A leucine on a surface helix of the large ribosomal subunit protein eL30 from Methanomicrobia sits at the center of this binding site, with a loop on one side and a more polar helix on the other. The binder is a 70-residue miniprotein. Every complex described here is a model, and every binding outcome is a prediction drawn from those models, not a measurement.

Target sequence: MTKAKRVEYADVNRELQKVISDGKVVLGARETKKALRRRDAKLVIHASNCPQSLKYEIKELCEEAGVPIHEYHANSIELGLACGKPYSVASLCVLDTGGTDILRVLASSKVSGSGSDER

Starting binder: GGYLNALYAYLERNFEDVSLDLLLATISDPDFRERVINIYEIGKKRQAKDPKKFRAYIKFLIRYVRDQNQ

This is the structural model for those sequences.
């Protein structure tokens, strides 16, 4: 992994931990979709191996709700671990950022790594 | 083969702070090693007051590392 990225994976995990502690996060696809339909969502993060059908459904809901969506750098096992959980998390939804910098940290990673992402 | 499997089983049963160095020694990819360190610190911080939850988290992490090293 090169150091050319402006946001290191540790920075993403650190800010995610702050959101879990100081904000409000729901874990899992069912809870993510519920939050999006209720217009409670502020941000969605999904694992790199999130099933394509689920990813497509969540993307459509995010577009309808005007909610940013981010693909986590690792698979659902690692995303679950990054949330402090001993189980896989395919997607999660931030309902309240709690005053953290999560949106800015992810936006910075998009700017510096835009040549690699992907859409 | 058999040594690493025995090491992972030992770590699942007997994990202490010094055991992290043993787990990391099984990881050749430096980027993955750094991620595992970060993940360990997350679990340690969040489960500081609940040893059972910490052990469950650590077992899950050890199994993930083992599976990545096939």
């Amino acid at each position: 992994m090169t150091k050319a990225k402006r946001v290191e994976y540790a920075d993403v995990n650190r800010e995610l931990q702050k959101v879990i502690s100081d904000g409000k996060v729901v874990l899992g696809a069912r809870e993510t979709k519920k939050a999006l339909r209720r217009r409670d969502a502020k941000l969605v993060i999904h694992a790199s191996n999130c099933p394509q059908s689920l990813k497509y459904e969540i993307k459509e809901l995010c577009e309808e709700a005007g909610v940013p969506i981010h693909e986590y750098h690792a698979n659902s096992i690692e995303l679950g671990l990054a949330c402090g959980k001993p189980y896989s998390v395919a997607s999660l939804c931030v309902l309240d950022t709690g005053g953290t910098d999560i949106l800015r940290v992810l936006a910075s990673s998009k700017v510096s790594g835009s040549g690699s992402d992907e859409r | 083969g058999g040594y690493l499997n025995a090491l992972y089983a030992y770590l699942e049963r007997n994990f202490e702070d010094v055991s992290l160095d043993l787990l990391l020694a099984t990881i050749s990819d430096p980027d993955f090693r750094e991620r595992v360190i970060n993940i360990y610190e997350i679990g340690k911080k969040r489960q500081a007051k609940d040893p059972k939850k910490f052990r469950a988290y650590i077992k899950f992490l050890i199994r993930y590392v083992r599976d990545q090293n096939q």

The binder meets the target with its third and fourth helices. Ile39 on helix 3 and Tyr57, Phe60, Leu61 and Tyr64 on helix 4 surround that central leucine, target Leu81. All edits are to the binder, and each trial is compared with the parent, the best design so far.

Trial 1 changes leucine 61 to valine and tyrosine 64 to isoleucine. Both original residues rest against target Leu81, and Tyr64 also contacts target Ile77 and hydrogen-bonds to target Glu78. Computed binding goes down. The variant has no reliably modeled pose, but the shorter, beta-branched side chains probably cover Leu81 less well, and isoleucine cannot replace the hydrogen bond.

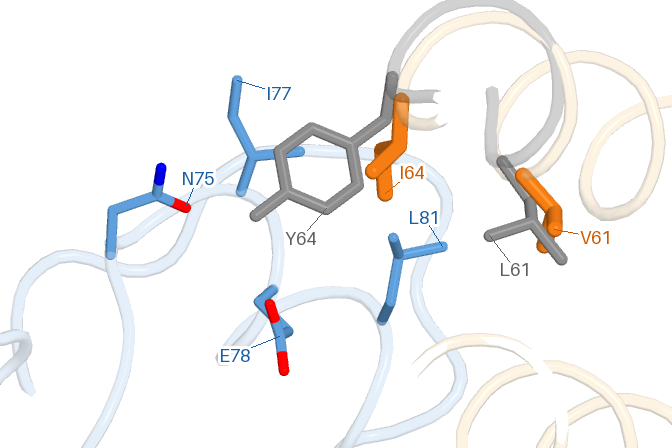
Leucine 61 to valine and tyrosine 64 to isoleucine are laid onto the parent's pose, with old side chains in gray, new ones in orange and target Ile77, Glu78 and Leu81 in blue. Dashes in these pictures mark polar contacts in a single prediction; the description keeps to bonds found in a majority of the models.

Trial 2 changes phenylalanine 32 to lysine and glutamine 47 to arginine, toward opposite ends of helix 3. Phe32 grazes target Glu78, while Gln47 hydrogen-bonds to the backbone of target Gly84. The pair is predicted to be strongly deleterious. No dependable complex emerges, and these modest contacts do not explain so large a loss.

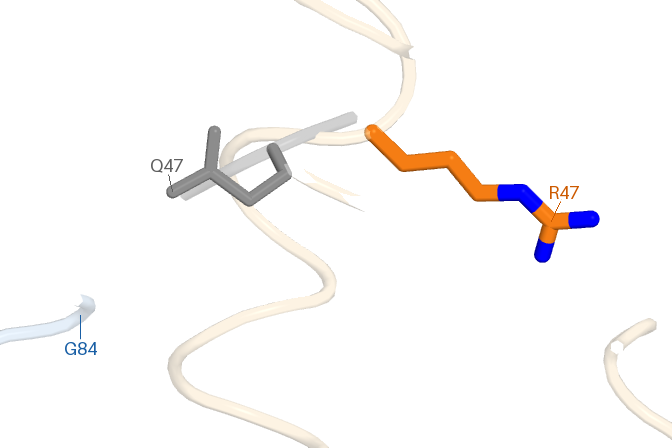
Glutamine 47 to arginine is shown beside target Gly84.

Trial 3 changes isoleucine 42 to threonine and tyrosine 57 to glutamate. Ile42 lies against target Gln17 and Ala82. Tyr57 covers target Leu81, Gly84 and Lys85 and hydrogen-bonds to the Leu81 backbone. Computed binding drops sharply. The binder's placement becomes uncertain, plausibly because both edits put polar groups where nonpolar surface was buried.

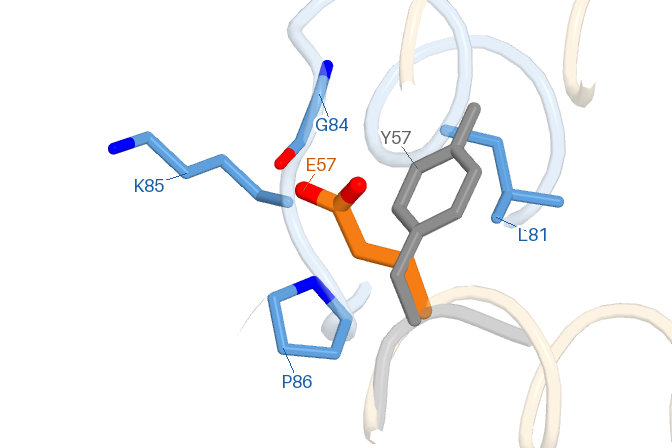
Tyrosine 57 to glutamate is overlaid on the parent's pose near target Leu81, Gly84 and Lys85.

Trial 4 changes aspartate 31 to tyrosine and tyrosine 57 to phenylalanine. Both original side chains hydrogen-bond to the target's backbone, Asp31 at Met1 and Tyr57 at Leu81. The result is computed to be highly unfavorable, with no settled pose. Phenylalanine keeps the ring but lacks the hydroxyl, which suggests that this bond matters, although the edit at 31 may contribute.

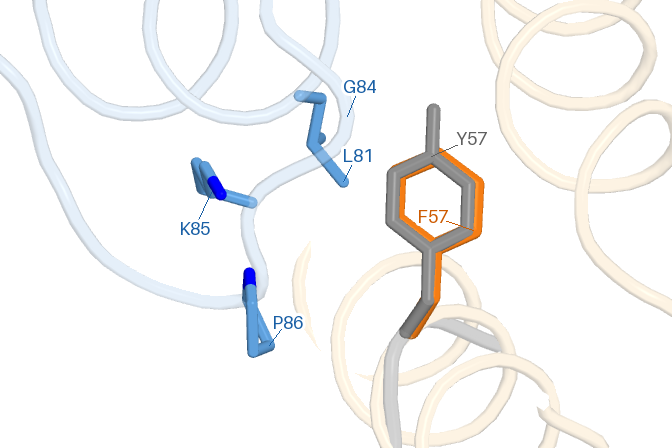
Tyrosine 57 to phenylalanine is superimposed on the parent's pose by target Leu81, Gly84 and Pro86.

Trial 5 changes arginine 35 to glutamate and glutamine 47 to tyrosine. Arg35, on helix 3, forms a salt bridge with target Glu78, and Gln47 bonds to target Gly84. Computed binding goes down steeply. The model cannot place this variant with confidence; a carboxylate facing Glu78 would likely turn attraction into repulsion.

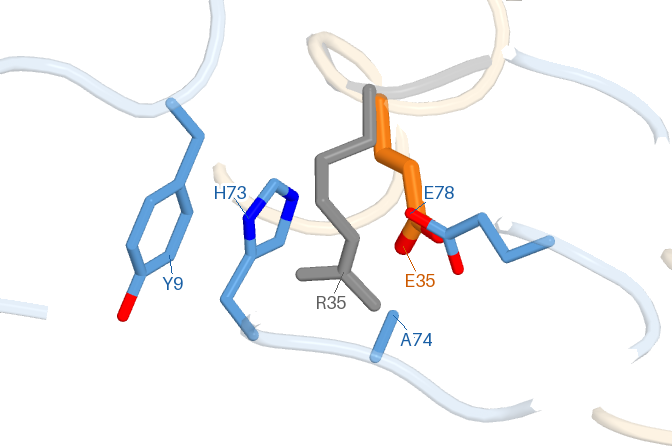
Arginine 35 to glutamate is laid onto the parent's pose among target Tyr9, His73 and Glu78.

Trial 6 changes tyrosine 57 to leucine and leucine 61 to valine, at positions one helical turn apart that both touch target Leu81. The edits are predicted to be strongly deleterious. No trustworthy pose remains, perhaps because the cover over Leu81 thins and the bond to its backbone is removed.

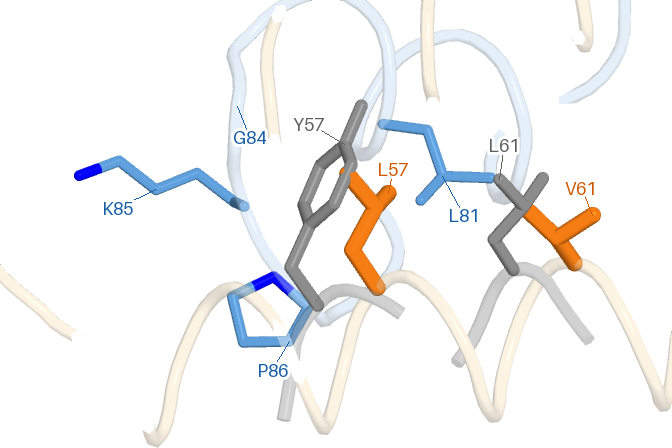
Tyrosine 57 to leucine and leucine 61 to valine are overlaid on the parent's pose at target Leu81, Gly84 and Lys85.

Trial 7 changes arginine 35 to isoleucine and arginine 46 to histidine. Arg35 pairs with target Glu78, while Arg46 hydrogen-bonds to target Gln17 and leans on target Ile20. Computed binding falls a long way, and the pose is unresolved. Neither replacement has arginine's reach or dependable positive charge, so losing the salt bridge is one likely cause.

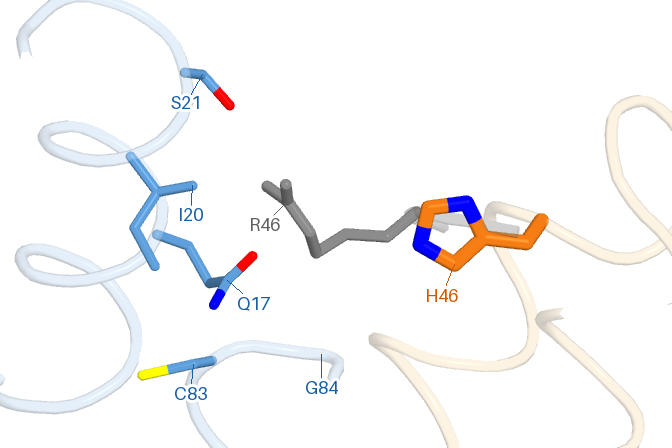
Arginine 46 to histidine is superimposed on the parent's pose near target Gln17, Ile20 and Gly84.

Trial 8 changes glutamate 34 to alanine and asparagine 38 to serine, both on helix 3. Glu34 has no steady partner, and Asn38 hydrogen-bonds to target Asn13. Computed binding goes up greatly, and this variant becomes the parent. Ser38 keeps the Asn13 bond and settles against target Ala10 and Arg14, while Ala34 brushes Ala10. Binder Glu41 gains a salt bridge to target Arg14 and binder Arg35 reaches target Tyr9, although binder Arg46 and Gln47 lose their hydrogen bonds. Together, the smaller side chains seem to let helix 3 lie closer to the target's polar helix.

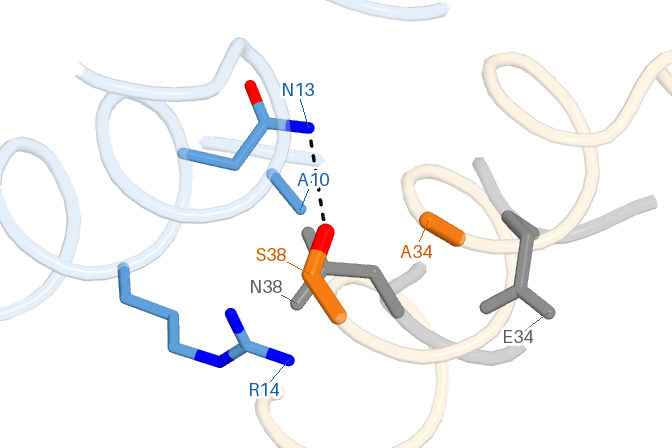
Glutamate 34 to alanine and asparagine 38 to serine appear opposite target Ala10, Asn13 and Arg14.

Trial 9 changes valine 18 to glycine and isoleucine 39 to leucine. Val18 sits in a loop with no lasting target contact, and Ile39 touches target Glu78 and Leu81. The pair is predicted to be beneficial and is carried forward. Leu39 keeps those contacts and adds target Ala82, and binder Gln47 regains its bond, though binder Arg46 now lies near the like-charged target Lys85. Leucine's shape may suit this nonpolar patch better, but Gly18, still off the interface, could help indirectly.

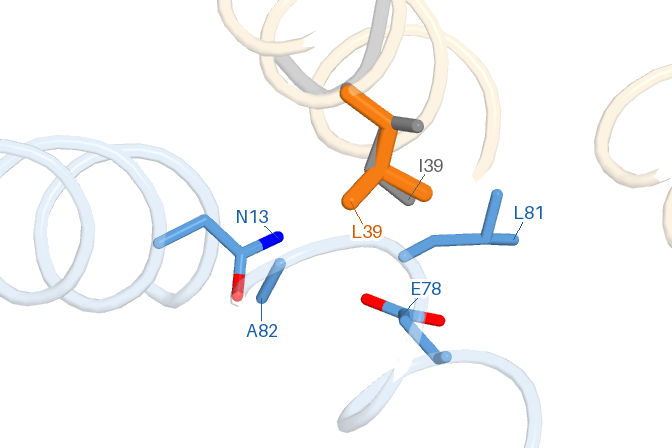
Isoleucine 39 to leucine is shown with target Glu78, Leu81 and Ala82.

Trial 10 changes arginine 35 to isoleucine and glutamate 41 to tryptophan. The original residues form salt bridges with target Glu78 and Arg14, respectively. The outcome is computed to be highly unfavorable. Ile35 only skims Glu78, Trp41 finds no steady partner, and binder Ser38 loses its contacts. The salt bridges probably help hold this stretch of helix 3 against the target.

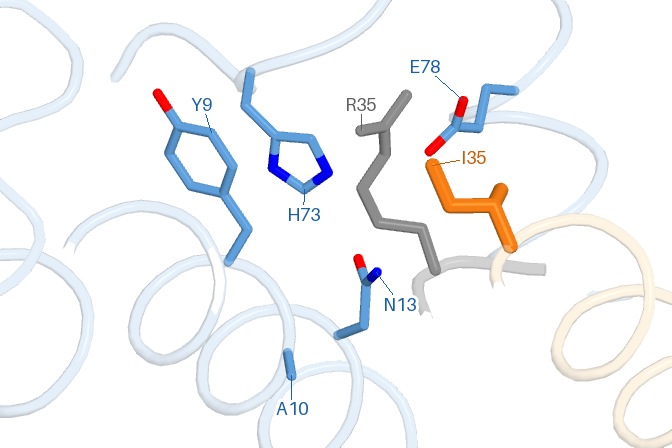
Arginine 35 to isoleucine appears beside target Tyr9, Ala10 and Glu78.

Trial 11 changes phenylalanine 60 to methionine and leucine 61 to methionine. Phe60 nestles among target Ile77, Leu81, Pro86 and Tyr87, and Leu61 touches Leu81. The edits are predicted to be about neutral, so the parent stays. The methionines keep these contacts except Tyr87; binder Ala56 picks up target Pro86, and binder Gln47 loses its bond. Flexible nonpolar side chains apparently fill this space adequately.

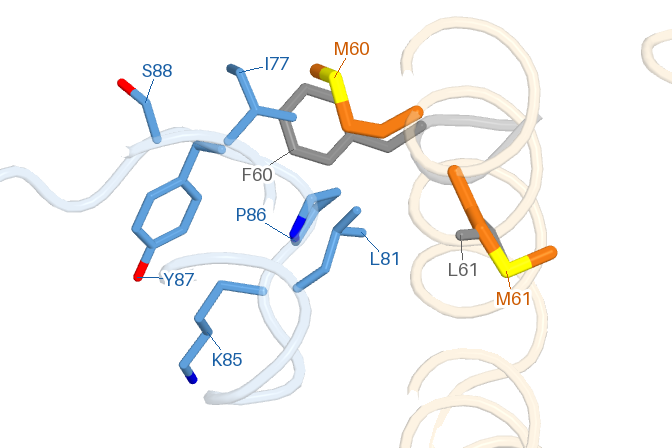
Phenylalanine 60 to methionine and leucine 61 to methionine are shown with target Ile77, Leu81, Pro86 and Tyr87.

Trial 12 changes glutamate 41 to isoleucine and isoleucine 42 to valine. Glu41 pairs with target Arg14, and Ile42 now spans target Asn13, Gln17 and Ala82. Computed binding goes down sharply. Ile41 makes no stable contact, Val42 reaches only Gln17, and binder Ser38 loses its bond to Asn13. Lost charge and lost bulk may both loosen the helix.

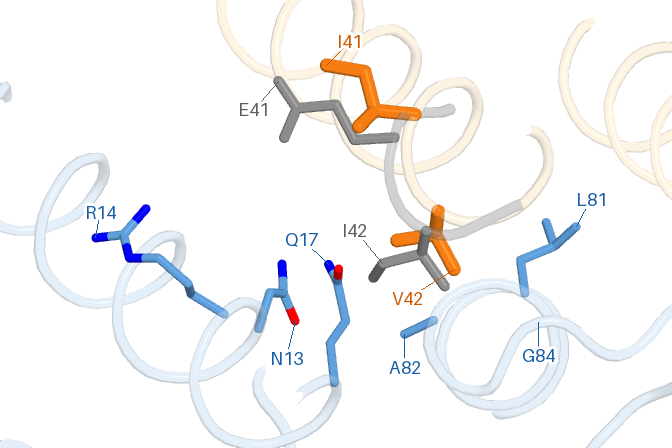
Glutamate 41 to isoleucine and isoleucine 42 to valine face target Asn13, Arg14, Gln17 and Ala82.

Trial 13 changes serine 38 to aspartate and isoleucine 42 to leucine. Ser38 contacts target Ala10, Asn13 and Arg14, and Ile42 contacts target Asn13, Gln17 and Ala82. The combination is predicted to be strongly deleterious. Asp38 keeps the Asn13 bond but leaves Arg14, Leu42 misses Ala82, and binder Glu41 loses its salt bridge. This closely fitted region seems sensitive to side-chain size and shape.

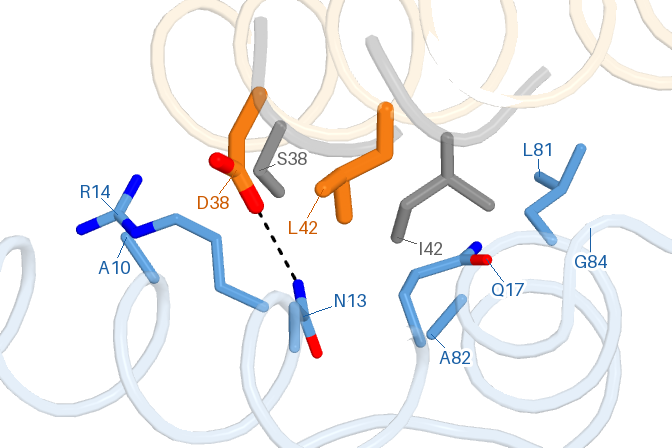
Serine 38 to aspartate and isoleucine 42 to leucine appear with target Ala10, Asn13, Arg14, Gln17 and Ala82.

Trial 14 changes arginine 35 to tyrosine and lysine 45 to glutamate. Arg35 lies along target Tyr9 and Ala10 while pairing with Glu78, and Lys45 just reaches target Gln17. Computed binding drops heavily. Tyr35 hydrogen-bonds to target Asn13, His73 and Glu78, but binder Ser38 loses its contacts and Glu45 has no steady partner. The ring may displace Ser38 from Asn13, and its new bonds may not make up for the salt bridge.

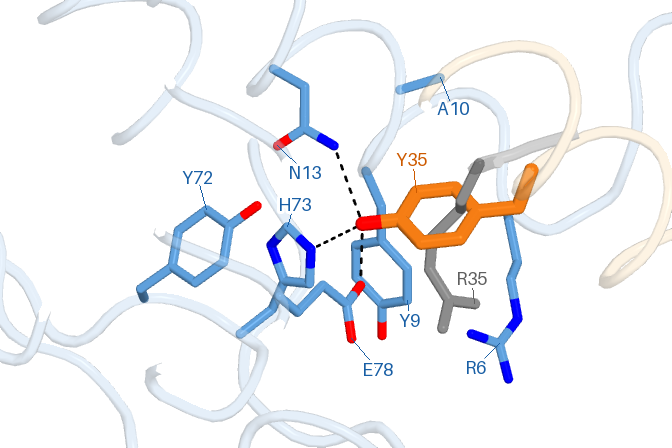
Arginine 35 to tyrosine is shown among target Arg6, Tyr9, Asn13, His73 and Glu78.

Trial 15 changes leucine 39 to lysine and lysine 45 to serine. Leu39 sits against target Glu78, Leu81 and Ala82, whereas Lys45 only grazes target Gln17. This is computed to be highly unfavorable. Without a reliable pose the cause is uncertain, but burying a charge at position 39 is the likelier problem.

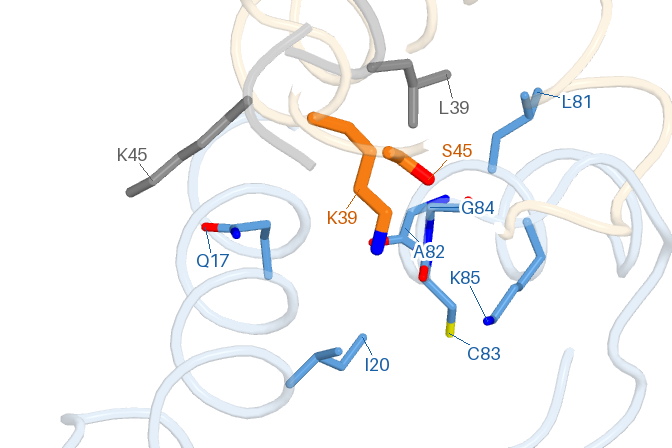
Leucine 39 to lysine and lysine 45 to serine are laid onto the parent's pose near target Gln17, Leu81 and Ala82.

Trial 16 changes isoleucine 42 to glutamate and phenylalanine 60 to serine. Ile42 bridges target Asn13, Gln17 and Ala82, and Phe60 fills the space between target Leu81 and the Pro86 loop. Computed binding goes down greatly. No convincing complex is modeled, probably because each helix gives up a substantial nonpolar contact.

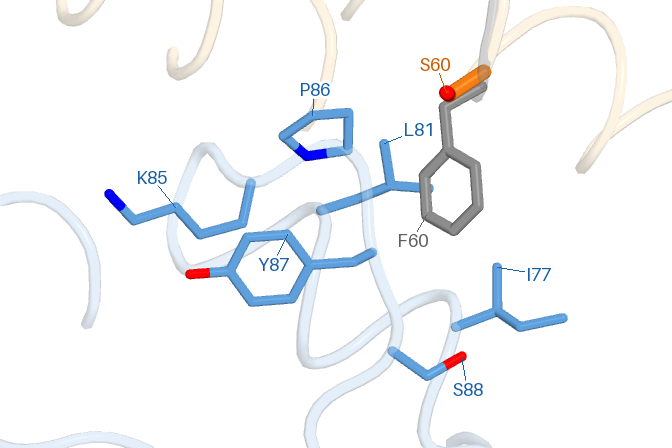
Phenylalanine 60 to serine is overlaid on the parent's pose among target Ile77, Leu81, Pro86 and Tyr87.

Trial 17 changes isoleucine 37 to valine and lysine 45 to proline. Both lie on helix 3 at the rim of the interface, lightly touching target Arg14 and Gln17, respectively. The pair is predicted to be beneficial and gives the new parent. Val37 still grazes Arg14, and Pro45 has no steady contact. Binder Arg46 no longer lies close to target Lys85, and binder Gln47 loses its bond. Proline often bends or ends a helix and may ease that repulsion here, but the contacts do not clearly explain the gain.

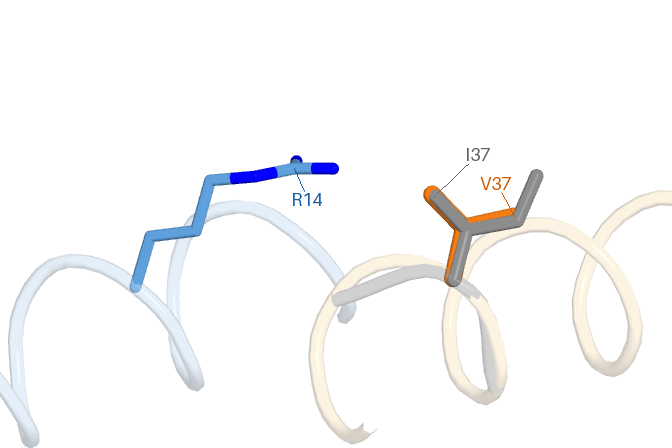
Isoleucine 37 to valine is shown next to target Arg14.

Trial 18 changes alanine 34 to glutamate and glutamate 41 to lysine. Ala34 brushes target Ala10 and Arg14, and Glu41 pairs with that arginine. Computed binding falls sharply, and the pose is poorly defined. Lys41 would be expected to repel Arg14, and the restored glutamate may crowd the closely spaced helices.

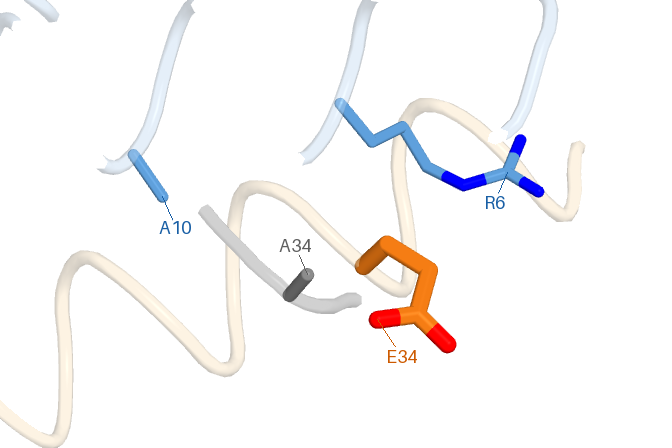
Alanine 34 to glutamate appears beside target Arg6 and Ala10.

Trial 19 changes leucine 39 to methionine and tyrosine 57 to tryptophan. Both original residues press on target Leu81, and Tyr57 bonds to its backbone. The edits are computed to be highly unfavorable, leaving no credible pose. Tryptophan is bulkier and lacks the hydroxyl, so it probably fits poorly against the target's loop, though the methionine may share the blame.

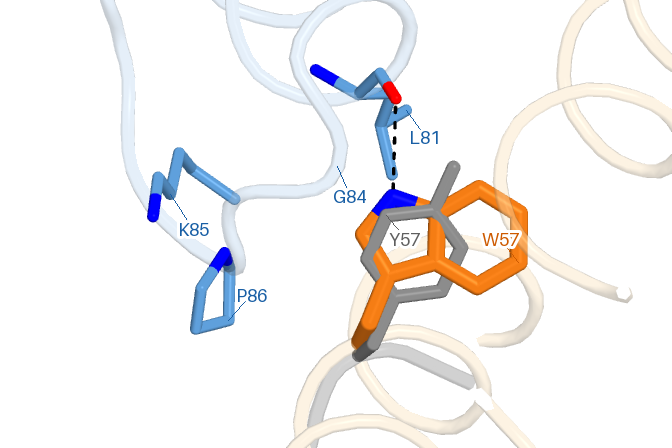
Tyrosine 57 to tryptophan is shown with target Leu81, Gly84, Lys85 and Pro86.

The best design overall comes from trial 17, with a confidently modeled interface and computed binding far above that of the start. It carries valine 18 to glycine, glutamate 34 to alanine, isoleucine 37 to valine, asparagine 38 to serine, isoleucine 39 to leucine and lysine 45 to proline.

Final binder: GGYLNALYAYLERNFEDGSLDLLLATISDPDFRARVVSLYEIGKPRQAKDPKKFRAYIKFLIRYVRDQNQ

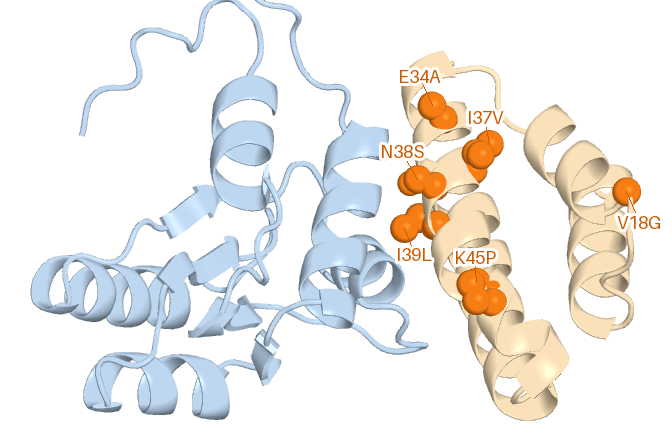
The whole final complex shows the target in pale blue and the binder in pale orange, with side chains that differ from the start as orange spheres.

The predictions favor a nonpolar cluster around target Leu81, built from binder Leu39, Tyr57, Phe60, Leu61 and Tyr64, with methionines tolerated at 60 and 61. Tyrosine suits position 57, where it offers both a ring and a hydrogen bond to the target's backbone, and position 64, where it bonds to target Glu78. Along helix 3, they favor Arg35 opposite target Glu78, Glu41 opposite target Arg14, small residues at 34 and 38 facing target Ala10, with Ser38 bonding to target Asn13, and isoleucine at 42 reaching target Ala82.

They disfavor removing or reversing either salt bridge, replacing binder Tyr57, enlarging binder positions 34 and 38, and putting short or charged side chains into the nonpolar contacts. Because every trial pairs two edits, these preferences for single positions remain inferences.